Engineer: The target is putative ankyrin repeat protein L25 from Zancudomyces culisetae.

Target sequence: MLTCCPEMCGDSPLLEHAIEKNKLGVVKLLLKDVASLNDNEYNYVFWACENDNLEILKLIFEKGAKIREGSESGVIETCENDNLEILKLLLERNPNLVLEKDYGLEAAIEHENMEMVNLLIKHGADTSEYIESIMELADELDCDDLSESCEYNAGEYKKLKRS

Starting minibinder sequence: MSLPEQIKLMEELYKKYENEVSKKDRRAMKRSVKEAKRLYKEYGESAYYRISFYFKVVMHVVERYLESQNQ

Backbone model:
């Protein structure tokens, strides 16, 4: 068994490329003897999310992969892929990942995934451009929790419409 | 490729393919161009790796689209 040394860190363009190409087998091979992933310059989490691959995501998290900030986090891609489980996992690790102007909210509405919409709003997503769409979807789905949230936003919606 | 050249090519690719790619991919390209320009304005060359990541996202989208056209 090799002791952990600087040369045993698994950070590499090869690993990032394998994740980008969604090659689970190659990712497993590259991570076999890796003690840690410590380098913030690689976008492992983003590519795992873009590929909707929870297994790769769990593997790299086990090795200490970090979620990058902003549009590099994978949150938006997770919403585009309609993967509530991955979204919950990301937000558990960093509750502040949701951008104020977060295009993930549009995707969640398009998927009619109200639990995802609620989660994004809870974490600070800007609803101003989507209030009417959210309220319509809540009425269609008969979702009491979202309807109450939209009631709080209704006054803000009216102000935006009049301006 | 210099950062200004990367950003210019990203903009050209977005303009060329924005109406051809999926809505998801159009949003990804637009967001990538916006973020690359912001990072360059704010941090200049010190944001090289972050800007190059966004360049890679745009290239990934375009490559995926072009591969789909060869079906």
């Amino acid at each position: 068994m090799l002791t952990c040394c600087p040369e045993m860190c698994g950070d590499s363009p090869l690993l990032e490329h394998a994740i980008e190409k969604n090659k689970l087998g190659v990712v497993k091979l590259l991570l076999k003897d890796v003690a840690s992933l410590n380098d913030n310059e690689y976008n492992y989490v983003f590519w795992a999310c873009e590929n909707d691959n929870l297994e790769i995501l769990k593997l790299i998290f086990e090795k200490g992969a970090k979620i990058r900030e902003g549009s590099e986090s994978g949150v938006i891609e997770t919403c585009e892929n309609d993967n509530l489980e991955i979204l919950k996992l990301l937000l558990e690790r960093n509750p502040n990942l949701v951008l104020e102007k977060d295009y993930g909210l549009e995707a969640a509405i398009e998927h009619e995934n109200m639990e995802m919409v609620n989660l994004l709003i809870k974490h600070g997503a800007d609803t101003s451009e989507y209030i009417e769409s959210i309220m319509e979807l809540a009425d269609e789905l008969d979702c009491d929790d979202l309807s109450e949230s939209c009631e709080y936003n209704a006054g803000e919606y009216k102000k935006l419409k009049r301006s | 490729m210099s950062l200004p050249e990367q950003i210019k090519l990203m903009e050209e690719l977005y303009k060329k393919y924005e109406n051809e790619v999926s809505k998801k991919d159009r949003r990804a390209m637009k967001r990538s161009v916006k973020e690359a320009k912001r990072l360059y304005k704010e941090y200049g060359e010190s944001a090289y790796y972050r800007i190059s990541f966004y360049f890679k996202v745009v290239m990934h989208v375009v490559e995926r689209y072009l591969e789909s056209q060869n079906q």

All structures and binding effects here are computed estimates, and only experiments could confirm them.

The first trial changes the binder from K to S at position 23 and H to R at position 60. What happens?

Analyst: Predicted binding is improved, and this design becomes the reference. On binder helix 2, K23 forms a salt bridge with target E110, which S23 replaces with a hydrogen bond. On helix 3, R60 lies against target W47 as H60 does, and adds a hydrogen bond to the backbone of target E20. Arginine's reach may help, but neither substitution can take the credit alone.

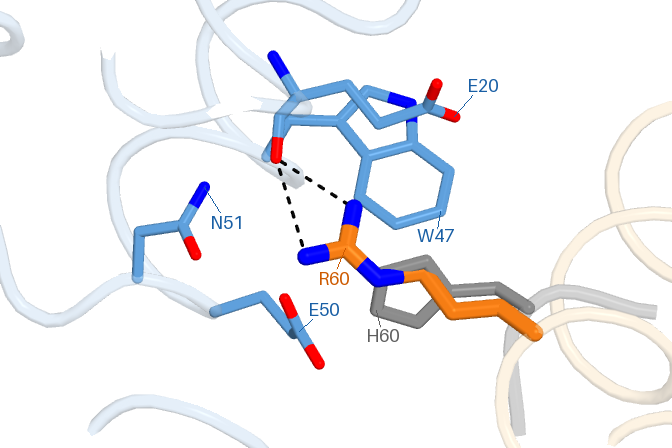
H to R at position 60, with the old side chain gray, the new one orange, and target E20, W47, E50 and N51 blue. Throughout, dashed lines are the polar contacts of just the one model drawn; the text follows the consensus of the predictions, so the two can differ.

Engineer: What about A to R at position 28, on helix 2?

Analyst: It is inferior by the score, so the reference stays. A28 has no steady partner, whereas R28 rests against target E50 and forms a salt bridge with it. That apparently favorable contact doesn't explain the loss.

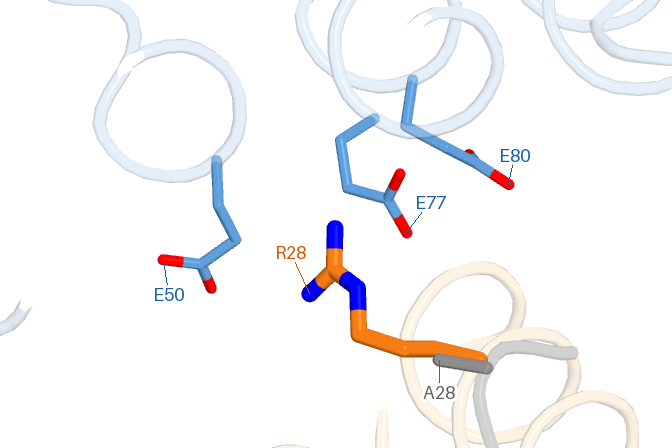
A to R at position 28, with target E50, E77 and E80.

Engineer: And S to A at position 23 with F to A at position 53?

Analyst: Predicted binding is sharply reduced, and the binder can't be placed reliably. In the reference, S23 hydrogen-bonds to target E110, while F53 on helix 3 nestles among target N43, F46, W47 and E72. Alanine offers neither a hydroxyl nor a ring. Emptying the aromatic patch seems the likelier cause, though the trial doesn't separate them.

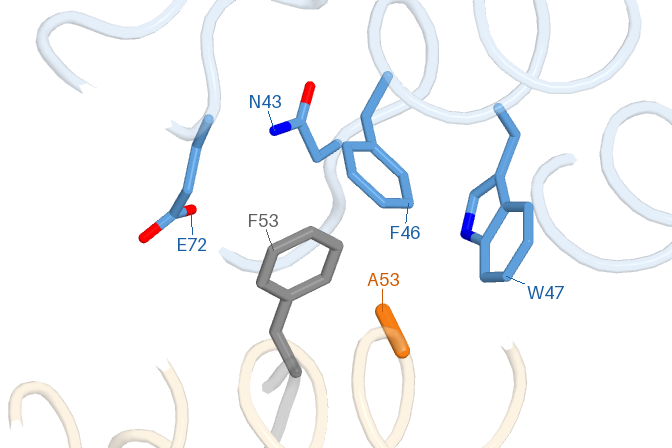
F to A at position 53, with target N43, F46, W47 and E72.

Engineer: How do Y to R at position 54 and K to R at position 56 fare, both on helix 3?

Analyst: Together they are predicted to boost binding, and both carry forward. Y54 hydrogen-bonds to target S71 and E72 and leans on E72, whereas R54 bonds to S71, including its backbone. R56 keeps the lysine's salt bridges to target E16 and E20 and its contact with W47, but packs against H17 instead of E20. Added positive charge and arginine's broad, flat tip plausibly suit this acidic surface.

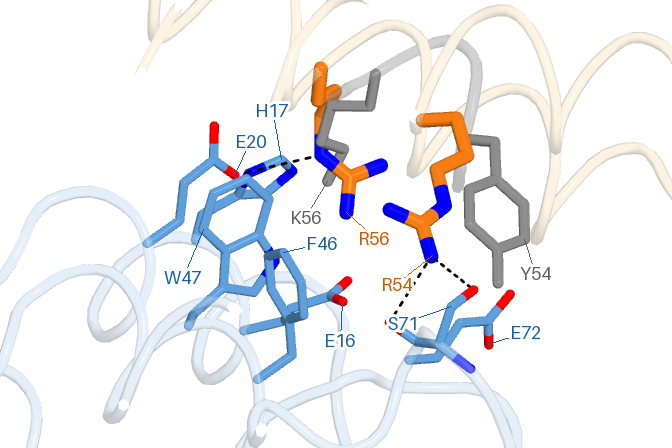
Y to R at position 54 and K to R at position 56, with target E16, H17, E20, W47, S71 and E72.

Engineer: Next is R to H at position 27 with V to Y at position 57.

Analyst: The pair is predicted to be strongly deleterious, with no dependable bound structure. R27 on helix 2 pairs with target E80 and E110, and V57 on helix 3 fits against target F46 and W47. Histidine is shorter and mostly uncharged, while tyrosine may crowd those rings. Either could be responsible.

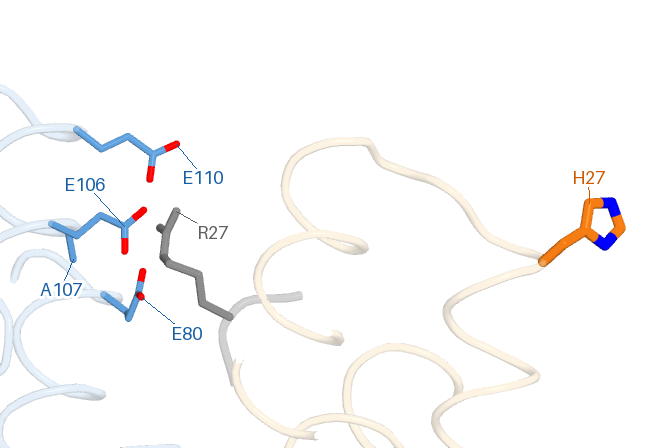
R to H at position 27, overlaid on the reference pose, with target E80, E106 and E110.

Engineer: What does R to M at position 60 do?

Analyst: It is predicted to diminish binding greatly, leaving the binder's placement uncertain. Methionine could still cover target W47 and would remove a positive charge near target K21, but its side chain cannot donate arginine's hydrogen bond to the E20 backbone. Hydrophobic contact alone appears insufficient here.

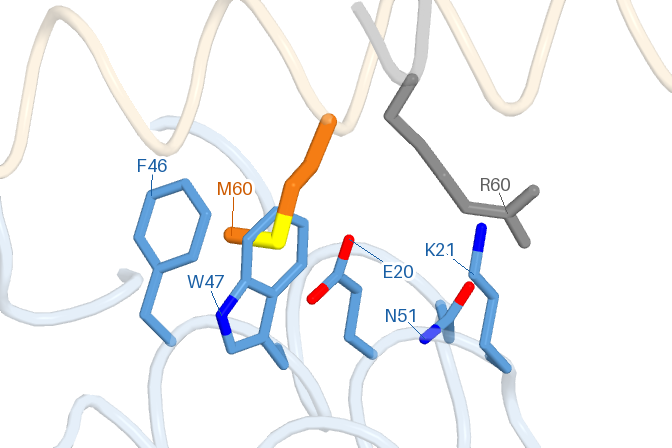
R to M at position 60, overlaid on the reference pose, with target E20, K21 and W47.

Engineer: And F to Y at position 53?

Analyst: That is far inferior by the score, and no convincing complex emerges. Tyrosine adds only a hydroxyl to the ring sitting among target N43, F46, W47 and E72. The site may lack room for it, or bury it without a suitable hydrogen-bond partner.

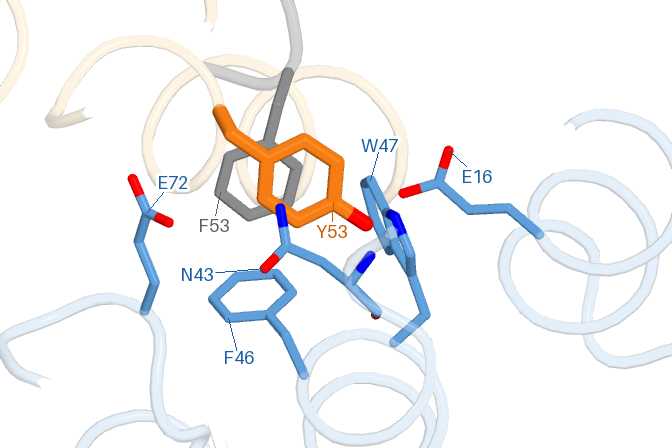
F to Y at position 53, overlaid on the reference pose, with target N43, F46, W47 and E72.

Engineer: How about R to S at position 31, on helix 2?

Analyst: Predicted binding is greatly reduced, without a trustworthy docked arrangement. R31 lies across target I76 and forms salt bridges with E77 and E80. Its long stem and charged tip do different jobs, and a small, neutral serine probably does neither.

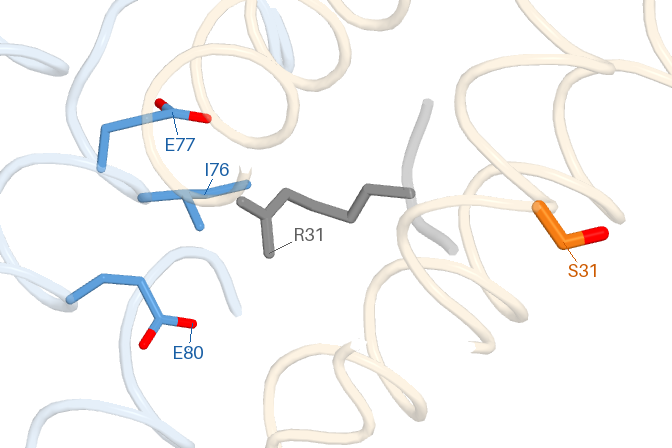
R to S at position 31, overlaid on the reference pose, with target I76, E77 and E80.

Engineer: What comes of R to E at position 54 with R to S at position 60?

Analyst: They are predicted to be highly deleterious, and the new contacts can't be read reliably. Glutamate cannot donate R54's hydrogen bonds to target S71 and brings negative charge near target E72. Serine is probably too short for R60's contacts with target E20 and W47. Both losses may contribute.

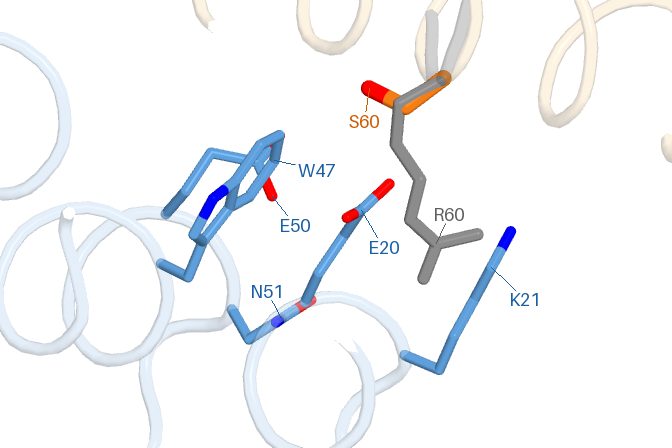
R to S at position 60, overlaid on the reference pose, with target E20, K21 and W47.

Engineer: And K to I at position 24, on helix 2?

Analyst: This substitution is predicted to diminish binding severely, with no settled position for the binder. K24 runs along target E80 and hydrogen-bonds to N81. A branched, nonpolar isoleucine cannot make that bond and likely suits these polar neighbors poorly.

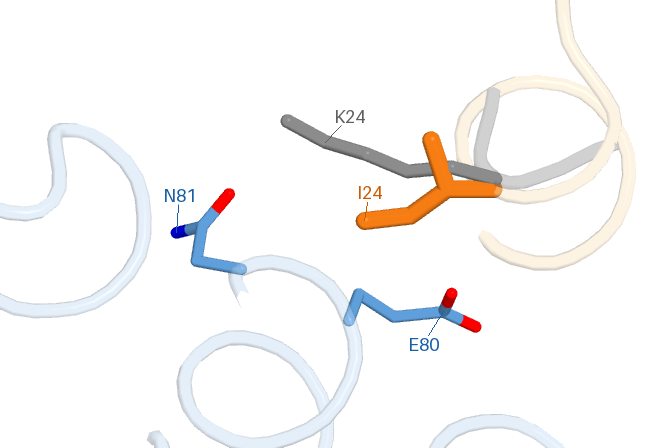
K to I at position 24, overlaid on the reference pose, with target E80 and N81.

Engineer: What about R to D at position 54 with R to N at position 64?

Analyst: The variant is far inferior by the score, and its bound geometry is unresolved. In the reference, R54 bonds to target S71, and R64 on helix 3 forms a salt bridge with target E50. Making one acidic and the other neutral probably weakens attraction to the target's glutamates, though each one's share is unknown.

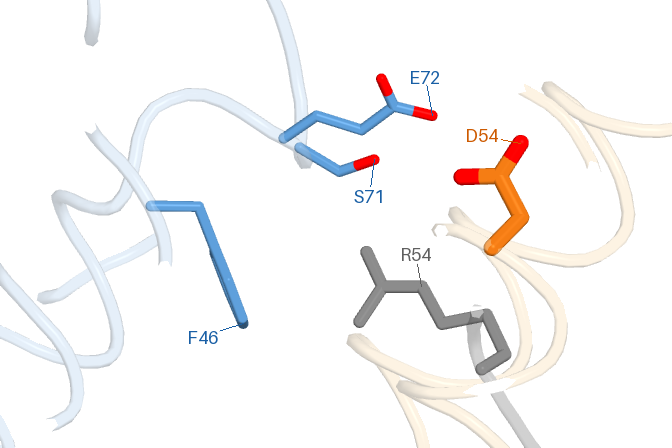
R to D at position 54, with target F46, S71 and E72.

Engineer: How does Y to K at position 49, on helix 3, fare?

Analyst: It is predicted to be beneficial and joins the reference. Y49 hydrogen-bonds to target E16 and to the backbone of E41, a target loop residue it also rests against. K49 trades those contacts for a salt bridge with E41. Since nothing else is substituted, this suggests that charge pairing suits the loop better than an aromatic ring does.

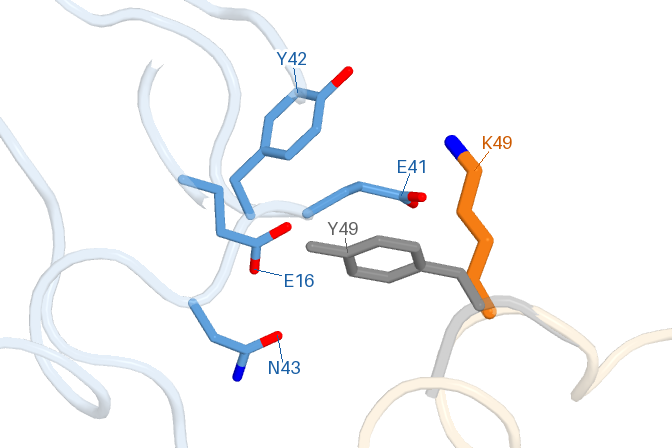
Y to K at position 49, with target E16, E41, Y42 and N43.

Engineer: Next is K to R at position 24 with E to Q at position 35, both on helix 2.

Analyst: Predicted binding is much reduced, so neither is kept. R24 retains the lysine's packing against target E80 and hydrogen bond to N81, and Q35, like E35, only grazes target S71. These contacts don't account for the drop.

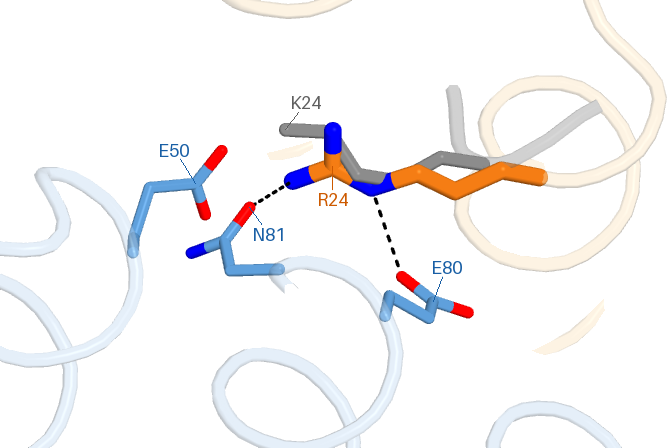
K to R at position 24, with target E50, E80 and N81.

Engineer: And E to K at position 63, on helix 3?

Analyst: It is predicted to be strongly deleterious, and the complex becomes uncertain. E63 forms a salt bridge with target K21, so lysine would presumably turn attraction into repulsion. Even on a mostly acidic target, the local partner matters.

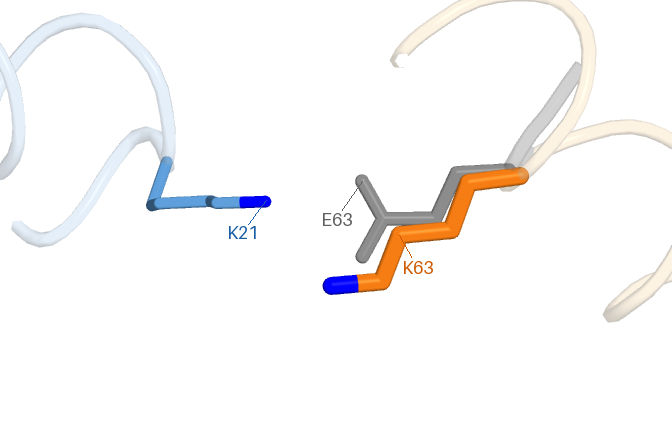
E to K at position 63, overlaid on the reference pose, with target K21.

Engineer: What does R to N at position 27 do?

Analyst: Predicted binding is steeply reduced, with no reliable fit to the target. Short, neutral asparagine cannot reproduce R27's salt bridges to target E80 and E110. Unlike the histidine trial, this one isolates position 27, and it suggests a need for reach and positive charge.

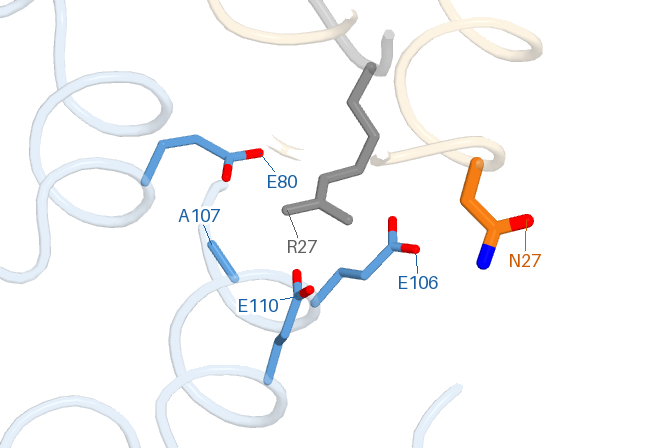
R to N at position 27, overlaid on the reference pose, with target E80, E106 and E110.

Engineer: How about R to Y at position 56 with V to L at position 57?

Analyst: By the score this pair is far inferior, and it yields no clear binding mode. Tyrosine gives up R56's charge pairing with target E16 and E20, while leucine may fit target F46 and W47 less neatly than valine. Both larger residues tried at position 57 come with another substitution, so a size limit remains a guess.

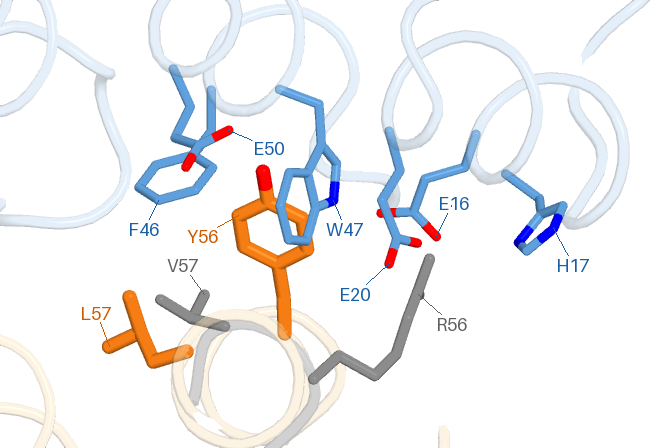
R to Y at position 56 and V to L at position 57, overlaid on the reference pose, with target E16, E20, F46 and W47.

Engineer: And E to K at position 35 with R to I at position 64?

Analyst: They are predicted to diminish binding greatly, leaving the interface undefined. E35 only brushes target S71, whereas isoleucine removes R64's salt bridge to target E50. That bridge is a natural suspect, but the other trial changing position 35 also fares badly, so either substitution could matter.

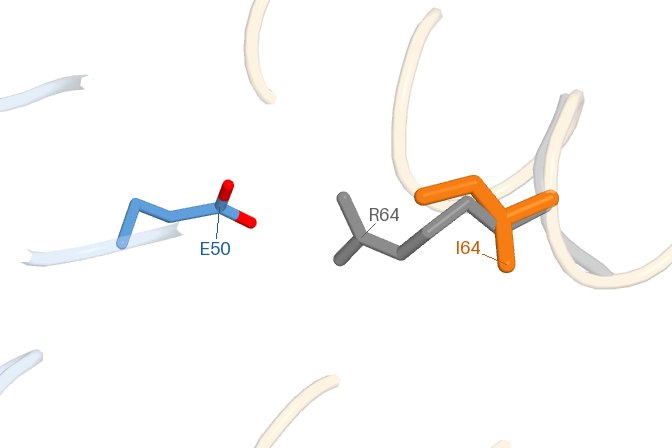
R to I at position 64, overlaid on the reference pose, with target E50.

Engineer: Which design is best overall?

Analyst: The one carrying K to S at position 23, Y to K at position 49, Y to R at position 54, K to R at position 56 and H to R at position 60. It is far superior to the start by the score, and its interface is predicted with confidence.

Final sequence: MSLPEQIKLMEELYKKYENEVSSKDRRAMKRSVKEAKRLYKEYGESAYKRISFRFRVVMRVVERYLESQNQ

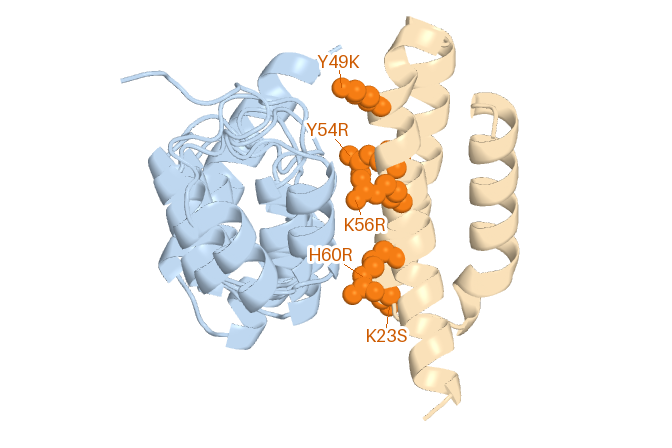
The whole final complex, with the target pale blue, the binder pale orange and side chains that differ from the start as orange spheres.

Engineer: What does this target want from a binder?

Analyst: The predictions favor a compact hydrophobic center surrounded by long, positive side chains. Binder F53 and V57 cover target F46 and W47, with phenylalanine clearly preferred over tyrosine at position 53. On helix 2, K24 meets target E80 and N81, R27 pairs with target E80 and E110, and R31 with target E77 and E80. Single substitutions support each of those choices.

On helix 3, the favored design sets K49 against target E41, R54 against S71, R56 against E16 and E20, and R64 against E50, though positions 54, 56 and 64 are only tested in pairs. Binder R50 pairs with target E72 but is never varied. Arginine is favored at position 60, where it ends up against target W47 and K21 despite the like charge, and binder E63 supplies an acidic partner for K21.

The predictions argue against shortening or neutralizing the basic side chains at positions 24, 27, 31 and 60, altering the ring at position 53, or making position 63 positive. Acids at position 54 also look unfavorable, on paired evidence only. And as arginine at position 28 shows, an extra salt bridge does not by itself improve predicted binding.